# Editing a minibinder against TraR

At the centre of this site sat a residue with no side chain: a glycine, set in a target helix among alanines, with a glutamine next door. The target was TraR, a transcriptional activator from Rhizobium radiobacter, and the binder was a three-helix protein of 74 residues. Every structure and every effect on binding here was a prediction model's judgement, computed and never measured.

Target sequence: MQHWLDKLTDLAAIEGDECILKTGLADIADHFGFTGYAYLHIQHRHITAVTNYHRQWQSTYFDKKFEALDPVVKRARSRKHIFTWSGEHERPTLSKDERAFYDHASDFGIRSGITIPIKTANGFMSMFTMASDKPVIDLDREIDAVAAAATIGQIHARISFLRTTPTAEDAAWLDPKEATYLRWIAVGKTMEEIADVEGVKYNSVRVKLREAMKRFDVRSKAHLTALAIRRKLI

Starting binder: MSRAELFRATNKKFLIEARAFFRKEYEGGTLSREKSKAFLERFLRENPHLNDKERMFITIVVQTMFDLLESLQQ

A model of the two together, with the target as the first chain:
């Protein structure tokens, strides 16, 4: 029996080797009964993929610029959470070009899947897909949400280290007081007003926010607020 | 044991504990950011051998697991 926990542990322990990462992702996809996986990271004009999809499908996808047409990418941009998709099930609501896209994908065993949009710490979008050669994904058929979240968390963290060294603000969290004060900042309160509302001294508010700005490596409350909202820390 | 081997063992322990924690909270409908942060802080405190990169890795995993599971409850 394949011990996917051991594979995740091995992926986490191995630095820098994309081949080993891709092998581990393929093994995880096989363990959950999928035919393939794709991780996409979208950063302005750059799209980076880590995938075991057939090479000809990959070539066709990028040559024809399918990322602009791909209904899965469109939904990932608009959704905050995990979703399933099916080319056959969605067909009545698809455009002619979208139907053709799914027809092409199905030739490579990409008929349905589950996609997880992942907001990166820098505010760009990533997405992870497990694709199936079945007409639909049945979520009641043993996708353990907690196990999948653990797997995706490991994959995301590992890929984050491969693409960039995560910064301190990527890992930083707000404590409850910092989060509370920052929510007040987001609605336009001054530090004096926050101190009054929270029943604390002005200097306590100032020090907490300054420490948070230092920890997140930002130079203003506005930047800290924007970053915290973007990362959903508030 | 090598640093990589030690982290691999710690990450395996982490995954067992994280799955148990998130399963309880997700299935119980009691998942919260505060509880997830408390779990993370306890794990890091109990494993002080982790260096900054390793702590950051574990933190990103907890954040990602929370964000994904929270979104599924909406």
């Amino acid at each position: 029996m394949q011990h996917w926990l051991d594979k995740l542990t091995d992926l986490a322990a191995i630095e820098g080797d994309e081949c080993i990462l891709k092998t581990g992702l393929a093994d995880i996809a096989d363990h959950f009964g999928f035919t393939g996986y794709a991780y996409l990271h979208i950063q302005h004009r750059h799209i980076t993929a880590v995938t075991n999809y057939h090479r000809q499908w990959q070539s066709t996808y990028f040559d024809k610029k399918f990322e602009a047409l791909d209904p899965v990418v469109k939904r990932a941009r608009s959704r905050k959470h995990i979703f399933t998709w099916s080319g056959e099930h969605e067909r009545p609501t698809l455009s002619k070009d979208e139907r053709a896209f799914y027809d092409h994908a199905s030739d490579f065993g990409i008929r349905s899947g589950i996609t997880i949009p992942i907001k990166t710490a820098n505010g760009f979008m990533s997405m992870f897909t497990m694709a199936s050669d079945k007409p639909v994904i049945d979520l009641d058929r043993e996708i353990d949400a907690v196990a999948a979240a653990a797997t995706i968390g490991q994959i995301h963290a590992r890929i984050s280290f491969l693409r960039t060294t995560p910064t301190a603000e990527d890992a930083a969290w707000l404590d409850p007081k910092e989060a509370t004060y920052l929510r007040w900042i987001a609605v336009g309160k001054t530090m004096e007003e926050i101190a009054d509302v929270e029943g604390v001294k002005y200097n306590s508010v100032r020090v907490k926010l300054r420490e948070a700005m230092k920890r997140f490596d930002v130079r203003s409350k506005a930047h800290l607020t924007a970053l915290a909202i973007r990362r959903k820390l508030i | 044991m090598s640093r990589a081997e030690l982290f691999r063992a710690t990450n395996k322990k982490f995954l067992i504990e994280a799955r148990a924690f998130f399963r309880k909270e997700y299935e119980g409908g009691t998942l919260s950011r505060e509880k997830s942060k408390a779990f993370l802080e306890r794990f890091l405190r109990e494993n002080p051998h982790l260096n900054d990169k390793e702590r950051m890795f574990i933190t990103i995993v907890v954040q990602t697991m929370f964000d994904l599971l929270e979104s599924l409850q909406q």

The binder's third helix ran along that target helix, from F161 past G153 to A145. Its first helix formed salt bridges with target D10 and D144, while its second reached target W173.

## R33F, T64N and L69D

The mutant combining R33F, T64N and L69D ranked far lower than the starting design. Binder R33 had hydrogen-bonded to the backbone of target K232, T64 had rested on target G153 and H156, and L69 had covered target A145, V146 and A149. Afterwards, the binder could not be placed reliably. A charge on that nonpolar patch was a plausible culprit, though the edits were not separated.

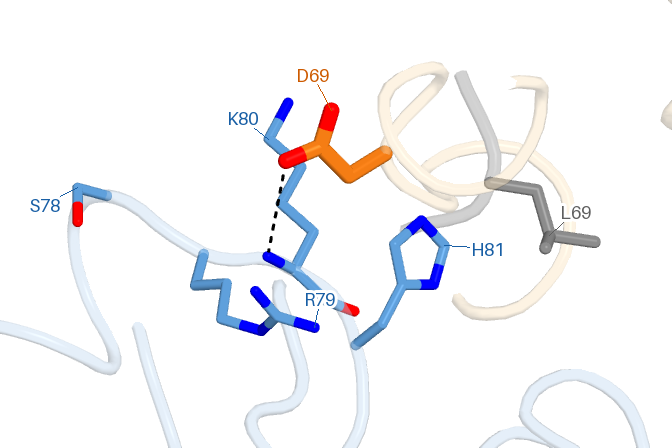
L69D near target S78, R79, K80 and H81, with the old binder overlaid on the new pose, the old side chain gray, the new one orange and target residues blue. Here and below, any dashes link polar atoms that lie close in one sampled model; the description keeps to bonds found in a majority of the models.

## F14S, K53N and F57T

With F14S, K53N and F57T, the modelled interface deteriorated. Binder F57 had lain across target Q154, A157, R158 and F161, whereas threonine only grazed A157 and F161. Binder position 14 lost its faint touch on target Q154, N53 settled against target F161, and the pose moved. Losing the ring at 57 seemed the likeliest cause.

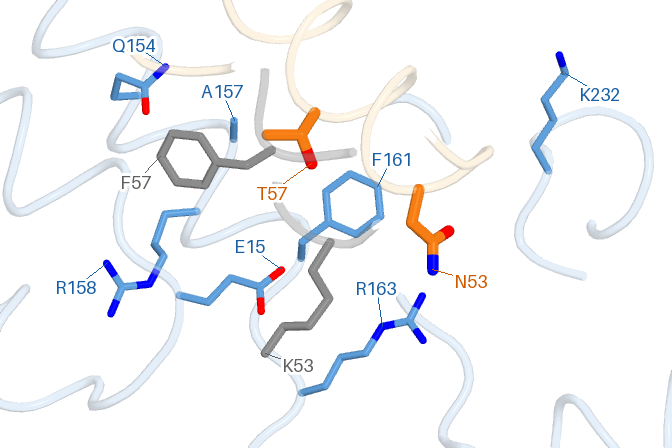
F57T and K53N, with target residues including Q154, A157, R158 and F161.

## F57V

F57V alone had a negative predicted effect. Valine scarcely reached target A157, the binder shifted, and its M56 left target F161 and A171. A small branched side chain apparently could not span the surface the ring had covered.

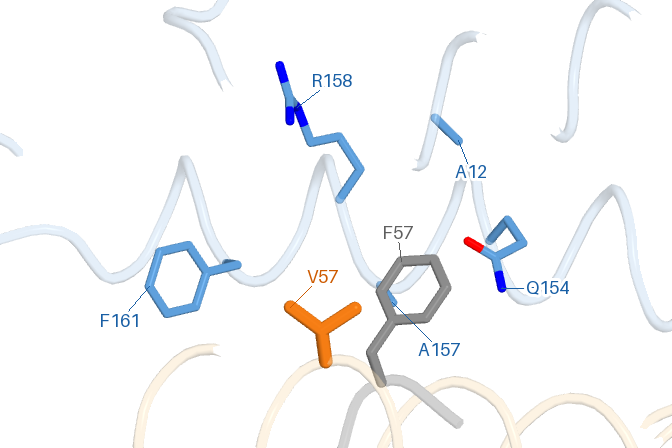
F57V beside target A12, Q154, A157, R158 and F161.

## R3H, R19K and V61T

Together, R3H, R19K and V61T ranked slightly higher, and this mutant became the best design so far. On the third helix, T61 kept valine's packing against target G153 and Q154 and added a hydrogen bond to Q154. On the first, K19 stayed on target A150 and traded target L5 for V146, while position 3 had no lasting contact either way. Adding a hydroxyl without adding bulk may have helped, but no edit was tested alone.

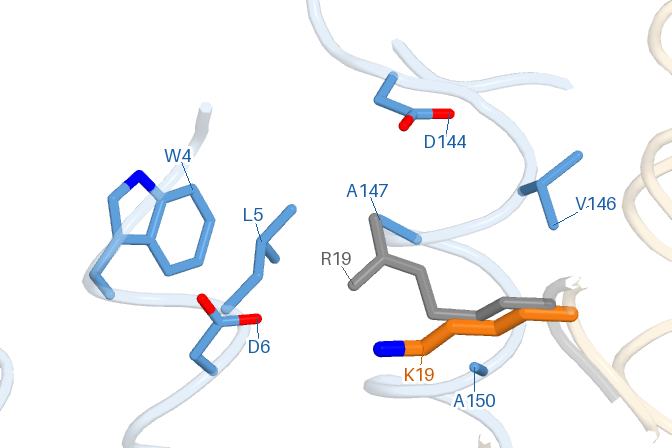
R19K among target residues including L5, V146 and A150.

## K19V, K53R and T64V

The predicted effect of K19V, K53R and T64V was negative. Binder V19 kept target V146 but lost A150. Meanwhile R53 extended from target F161 to P166, and V64 spread from target G153 to I118, I152 and H156. Shortening residue 19 or removing the hydroxyl at 64 may have outweighed that extra packing.

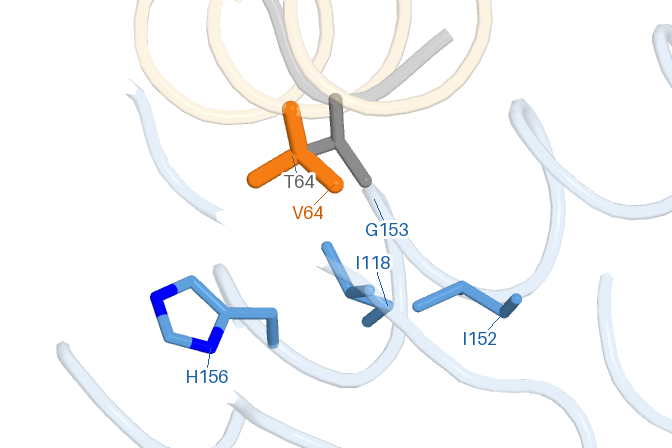
T64V against target I118, I152, G153 and H156.

## L68V

L68V left the ranking about where it was and was not kept. Near the end of the third helix, leucine and valine both rested on target A149, so the shorter side chain seemingly gave up little.

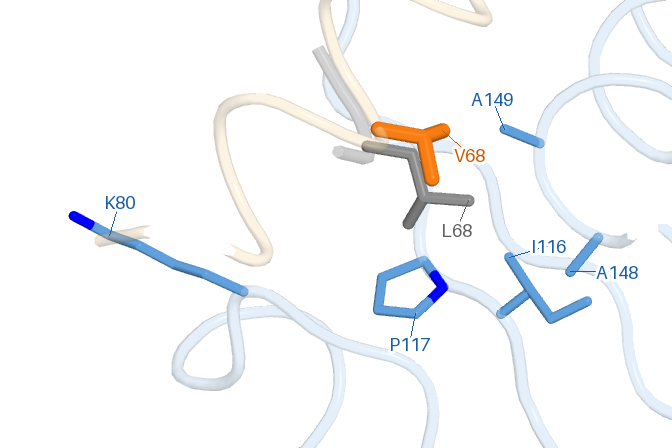
L68V near target K80, I116, P117, A148 and A149.

## D67E

D67E made no appreciable predicted difference. On the binder's third helix, aspartate had brushed target K119, and glutamate brushed both K119 and W173. Neither acid formed a salt bridge, which may explain the indifference. Aspartate stayed.

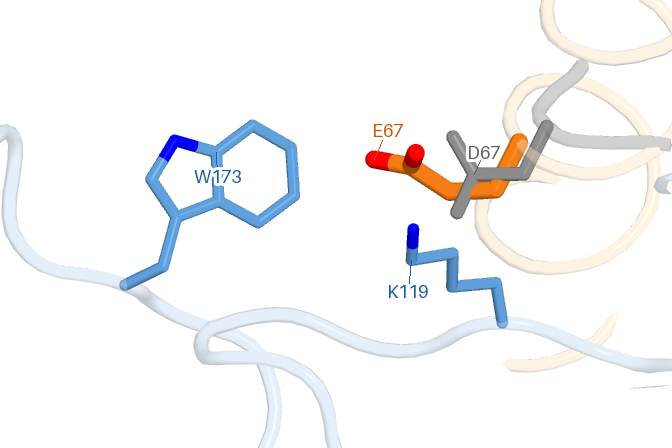
D67E with target K119 and W173.

## Q63W

The Q63W mutant ranked about level with the best design so far and was set aside. Glutamine, midway along the third helix, had leaned on target W173. Tryptophan met target I229 instead, and binder L44 and D52 reached target V187 and W184, while binder F57 lost target F161. The bulky ring appeared to rearrange contacts without net benefit.

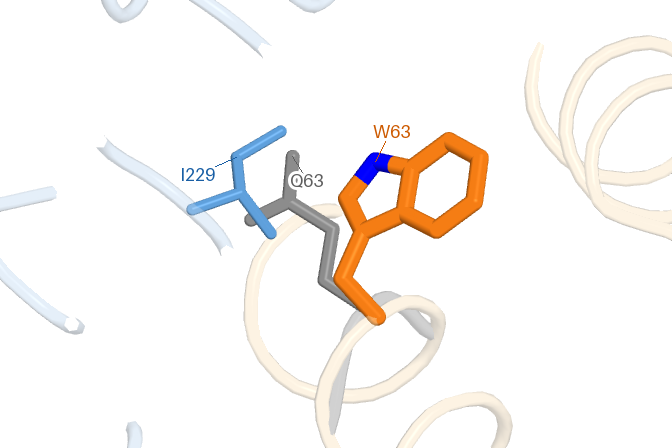
Q63W beside target I229, with the old binder laid onto the new pose.

## K37R

With K37R, the modelled interface held steady. Lysine on the second helix had touched target W173; arginine kept that contact, reached target L174 and hydrogen-bonded to its backbone. The additions brought no evident advantage, and the edit was dropped.

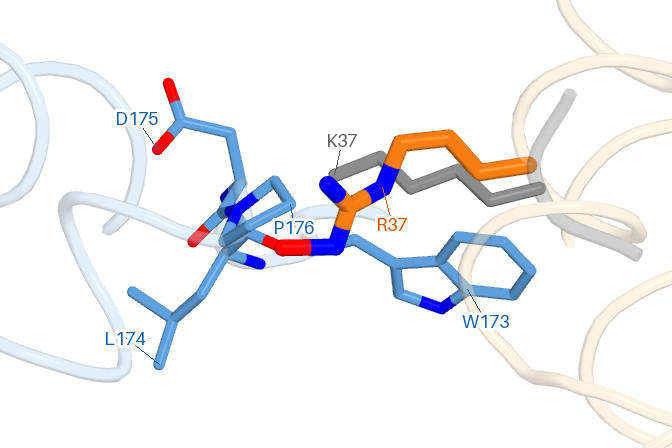
K37R alongside target W173, L174, D175 and P176.

## I60N

I60N ranked lower. Isoleucine on the third helix had bridged target A157, P166 and D170, but asparagine retained only A157. The pose changed, and binder M56 and F57 both left target F161. A polar amide was probably a poor substitute for hydrocarbon in this packing.

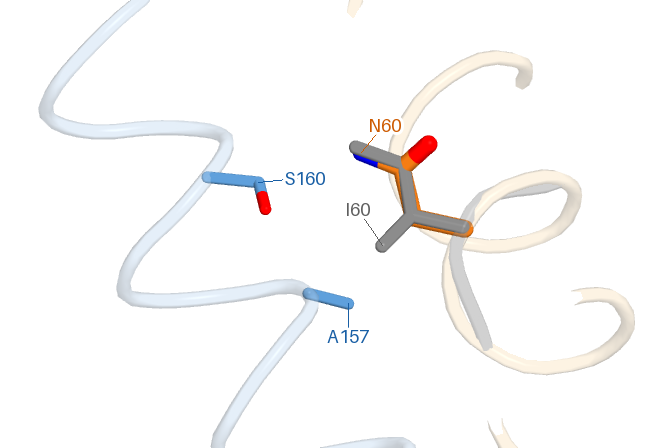
I60N near target A157 and S160, with the old binder superimposed on the new pose.

## R33E, F57Y and Q63K

The predicted effect of R33E, F57Y and Q63K was roughly neutral, and none was carried forward. Binder positions 33 and 63 stayed against target W173, with E33 adding a hydrogen bond. Tyrosine at 57 preserved the packing on target Q154, A157, R158 and F161, lost A12, and hydrogen-bonded to Q154. That fitted a preference for an aromatic ring, although gains and losses could have cancelled.

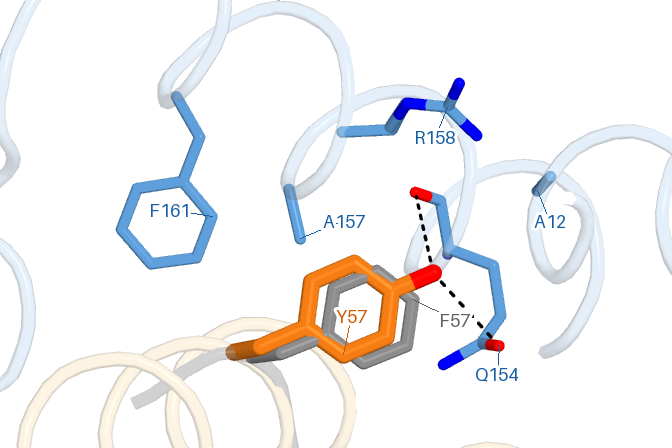
F57Y among target A12, Q154, A157, R158 and F161.

## H3Q, K19M and T61V

After H3Q, K19M and T61V, the modelled interface deteriorated. Binder M19 added target W4 and A147 to lysine's contacts, but V61 gave up the hydrogen bond to target Q154, and the binder moved. Position 3 still had no stable partner. The result was consistent with a useful hydroxyl at 61, though methionine could also have been responsible.

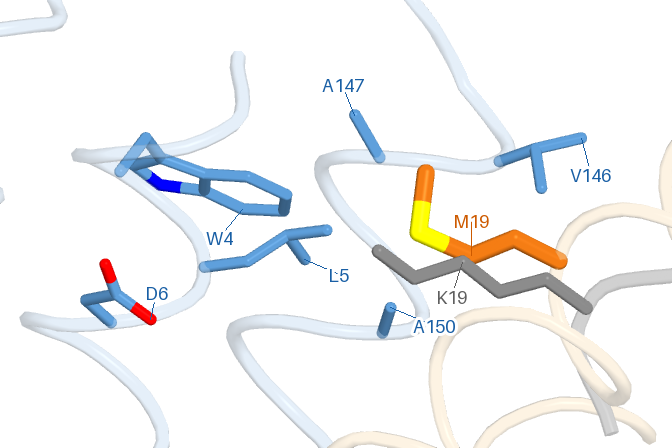
K19M with target residues including W4, V146, A147 and A150.

## K53V

The single edit K53V ranked lower. At the start of the third helix, lysine had lain against target F161, which valine hardly reached. The pose shifted, and binder F57 lost that ring too. Lysine's flexible stem and its greater tendency to form a helix may both have mattered.

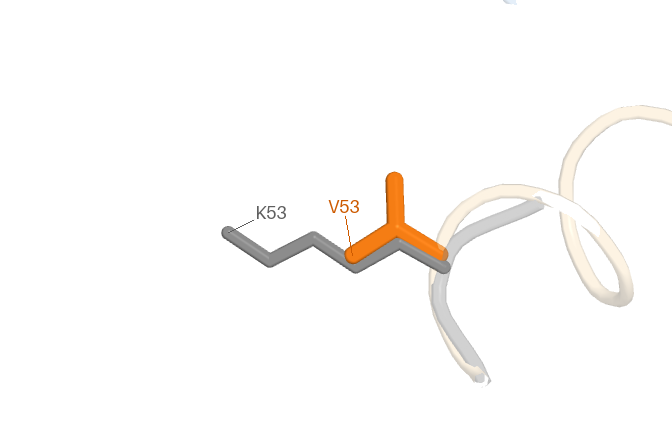
K53V with the old binder laid onto the new pose and no target residue close enough to draw.

## R42F

R42F had a slightly positive predicted effect and joined the best design so far. Neither arginine nor phenylalanine at this second-helix position made persistent contact with the target, so the contacts did not explain the gain.

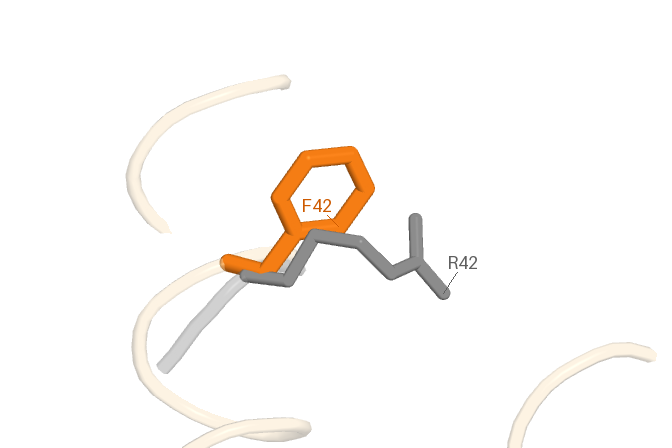
R42F, with no target residue near enough to show.

## H3Q, A9I and K19I

The mutant carrying H3Q, A9I and K19I ranked lower. Binder positions 3 and 9 had no lasting contacts before or after, and I19 touched target V146 and A150 just as lysine had. Elsewhere, the first helix gained salt bridges but lost packing on target A13 and T9, and binder M56 left target F161. No single edit could be blamed.

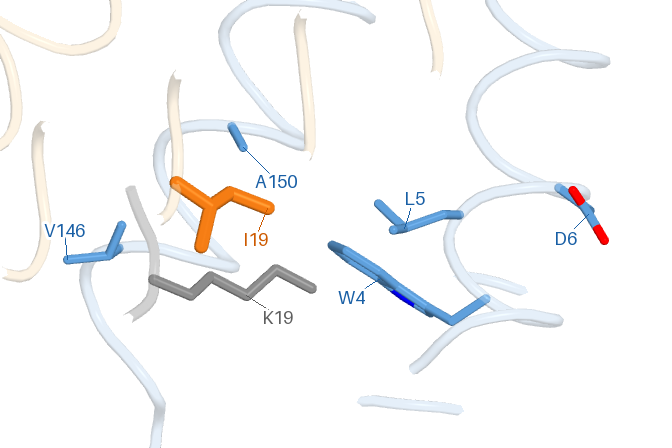
K19I near target W4, L5, D6, V146 and A150.

## F57N

For F57N, the predicted effect was negative. Asparagine hydrogen-bonded to target Q154 but surrendered the ring's packing on target A12, Q154, A157, R158 and F161. Tyrosine had bonded to the same glutamine while keeping most of that coverage, which suggested that a hydrogen bond could not replace the aromatic surface.

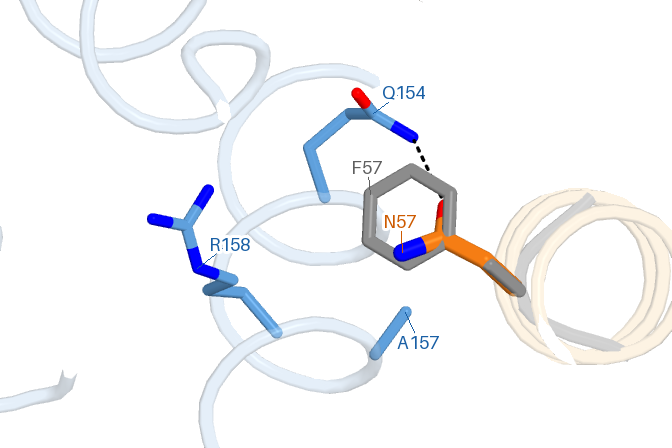
F57N beside target Q154, A157 and R158, with the old binder overlaid on the new pose.

## K19I, M56L and L68V

Combining K19I, M56L and L68V made the modelled interface deteriorate. Each new side chain gained neighbours: I19 added target W4, L56 added target P166 and T167, and V68 added target I152. Yet binder F7, L15 and L72 lost target A13, T9 and H81, respectively. Because L68V had earlier been neutral alone, suspicion fell on the other edits or on the combination.

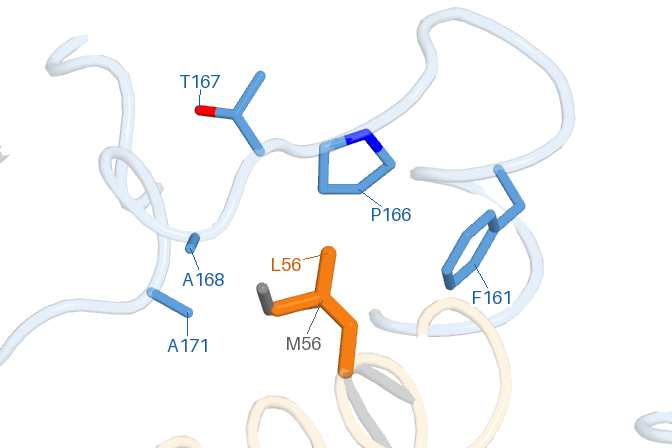
M56L near target residues including F161, P166 and T167, with the old binder laid onto the new pose.

## L68F

With L68F, the modelled interface improved, giving a new best design so far. Leucine had rested only on target A149, whereas phenylalanine also reached target I116, A148 and I152. The broad ring appeared to fill a nonpolar hollow that leucine had left partly empty.

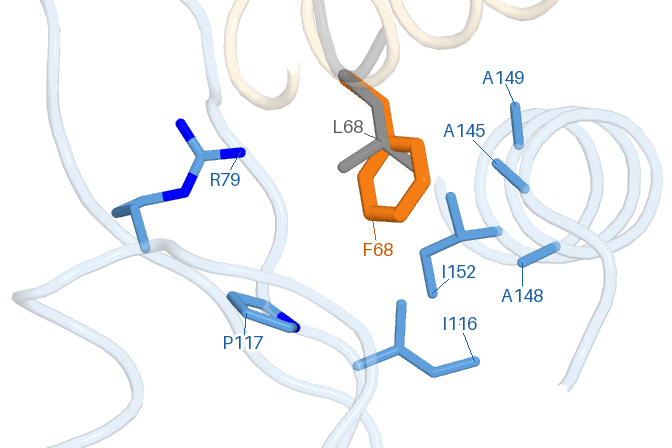
L68F among target residues including I116, A148, A149 and I152.

## F68V

F68V ranked lower, so phenylalanine stayed. Valine withdrew from target I116, A148 and I152, keeping just A149. It had matched leucine when both touched only that alanine, and it probably fell short now because there was more packing to lose.

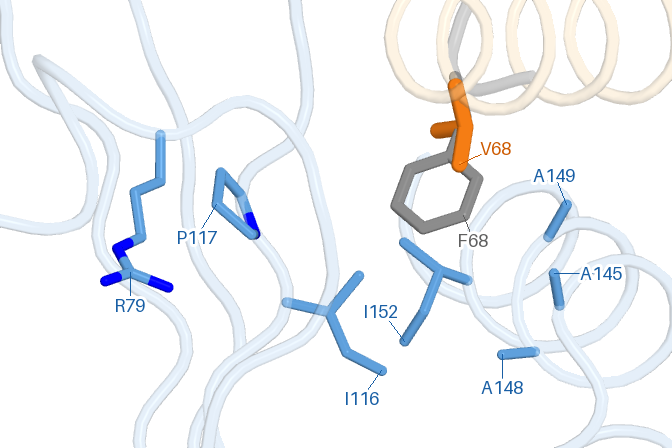
F68V with target residues including I116, A148, A149 and I152.

## R3H, R19K, R42F, V61T and L68F together

The best design overall carried R3H, R19K, R42F, V61T and L68F. It ranked far higher than the start, and its interface was predicted with confidence.

Final binder: MSHAELFRATNKKFLIEAKAFFRKEYEGGTLSREKSKAFLEFFLRENPHLNDKERMFITITVQTMFDFLESLQQ

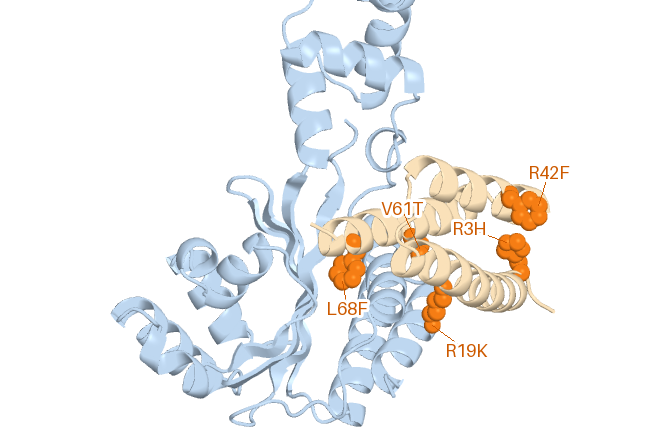
The whole final complex, with the target pale blue, the binder pale orange and side chains that differ from the start as orange spheres.

So what did TraR want from a binder? The predictions favored a third helix with an aromatic ring toward each end: position 57 over target Q154, A157 and R158, and position 68 against target I116, A148, A149 and I152. They preferred isoleucine to asparagine at binder position 60, and lysine to valine at 53, beside target F161. Threonine at 61, bonding to target Q154, and lysine at 19, over target V146 and A150, had weaker support because they arrived together.

The predictions disfavored small side chains at binder position 57, whether polar or not. Nonpolar replacements at 19 and aspartate in place of the leucine at 69 also looked worth avoiding, though they appeared only alongside other edits. Extra hydrogen bonds around target W173 brought no predicted gain. The clearest preference was for broad side chains that covered the target helix on either side of its glycine.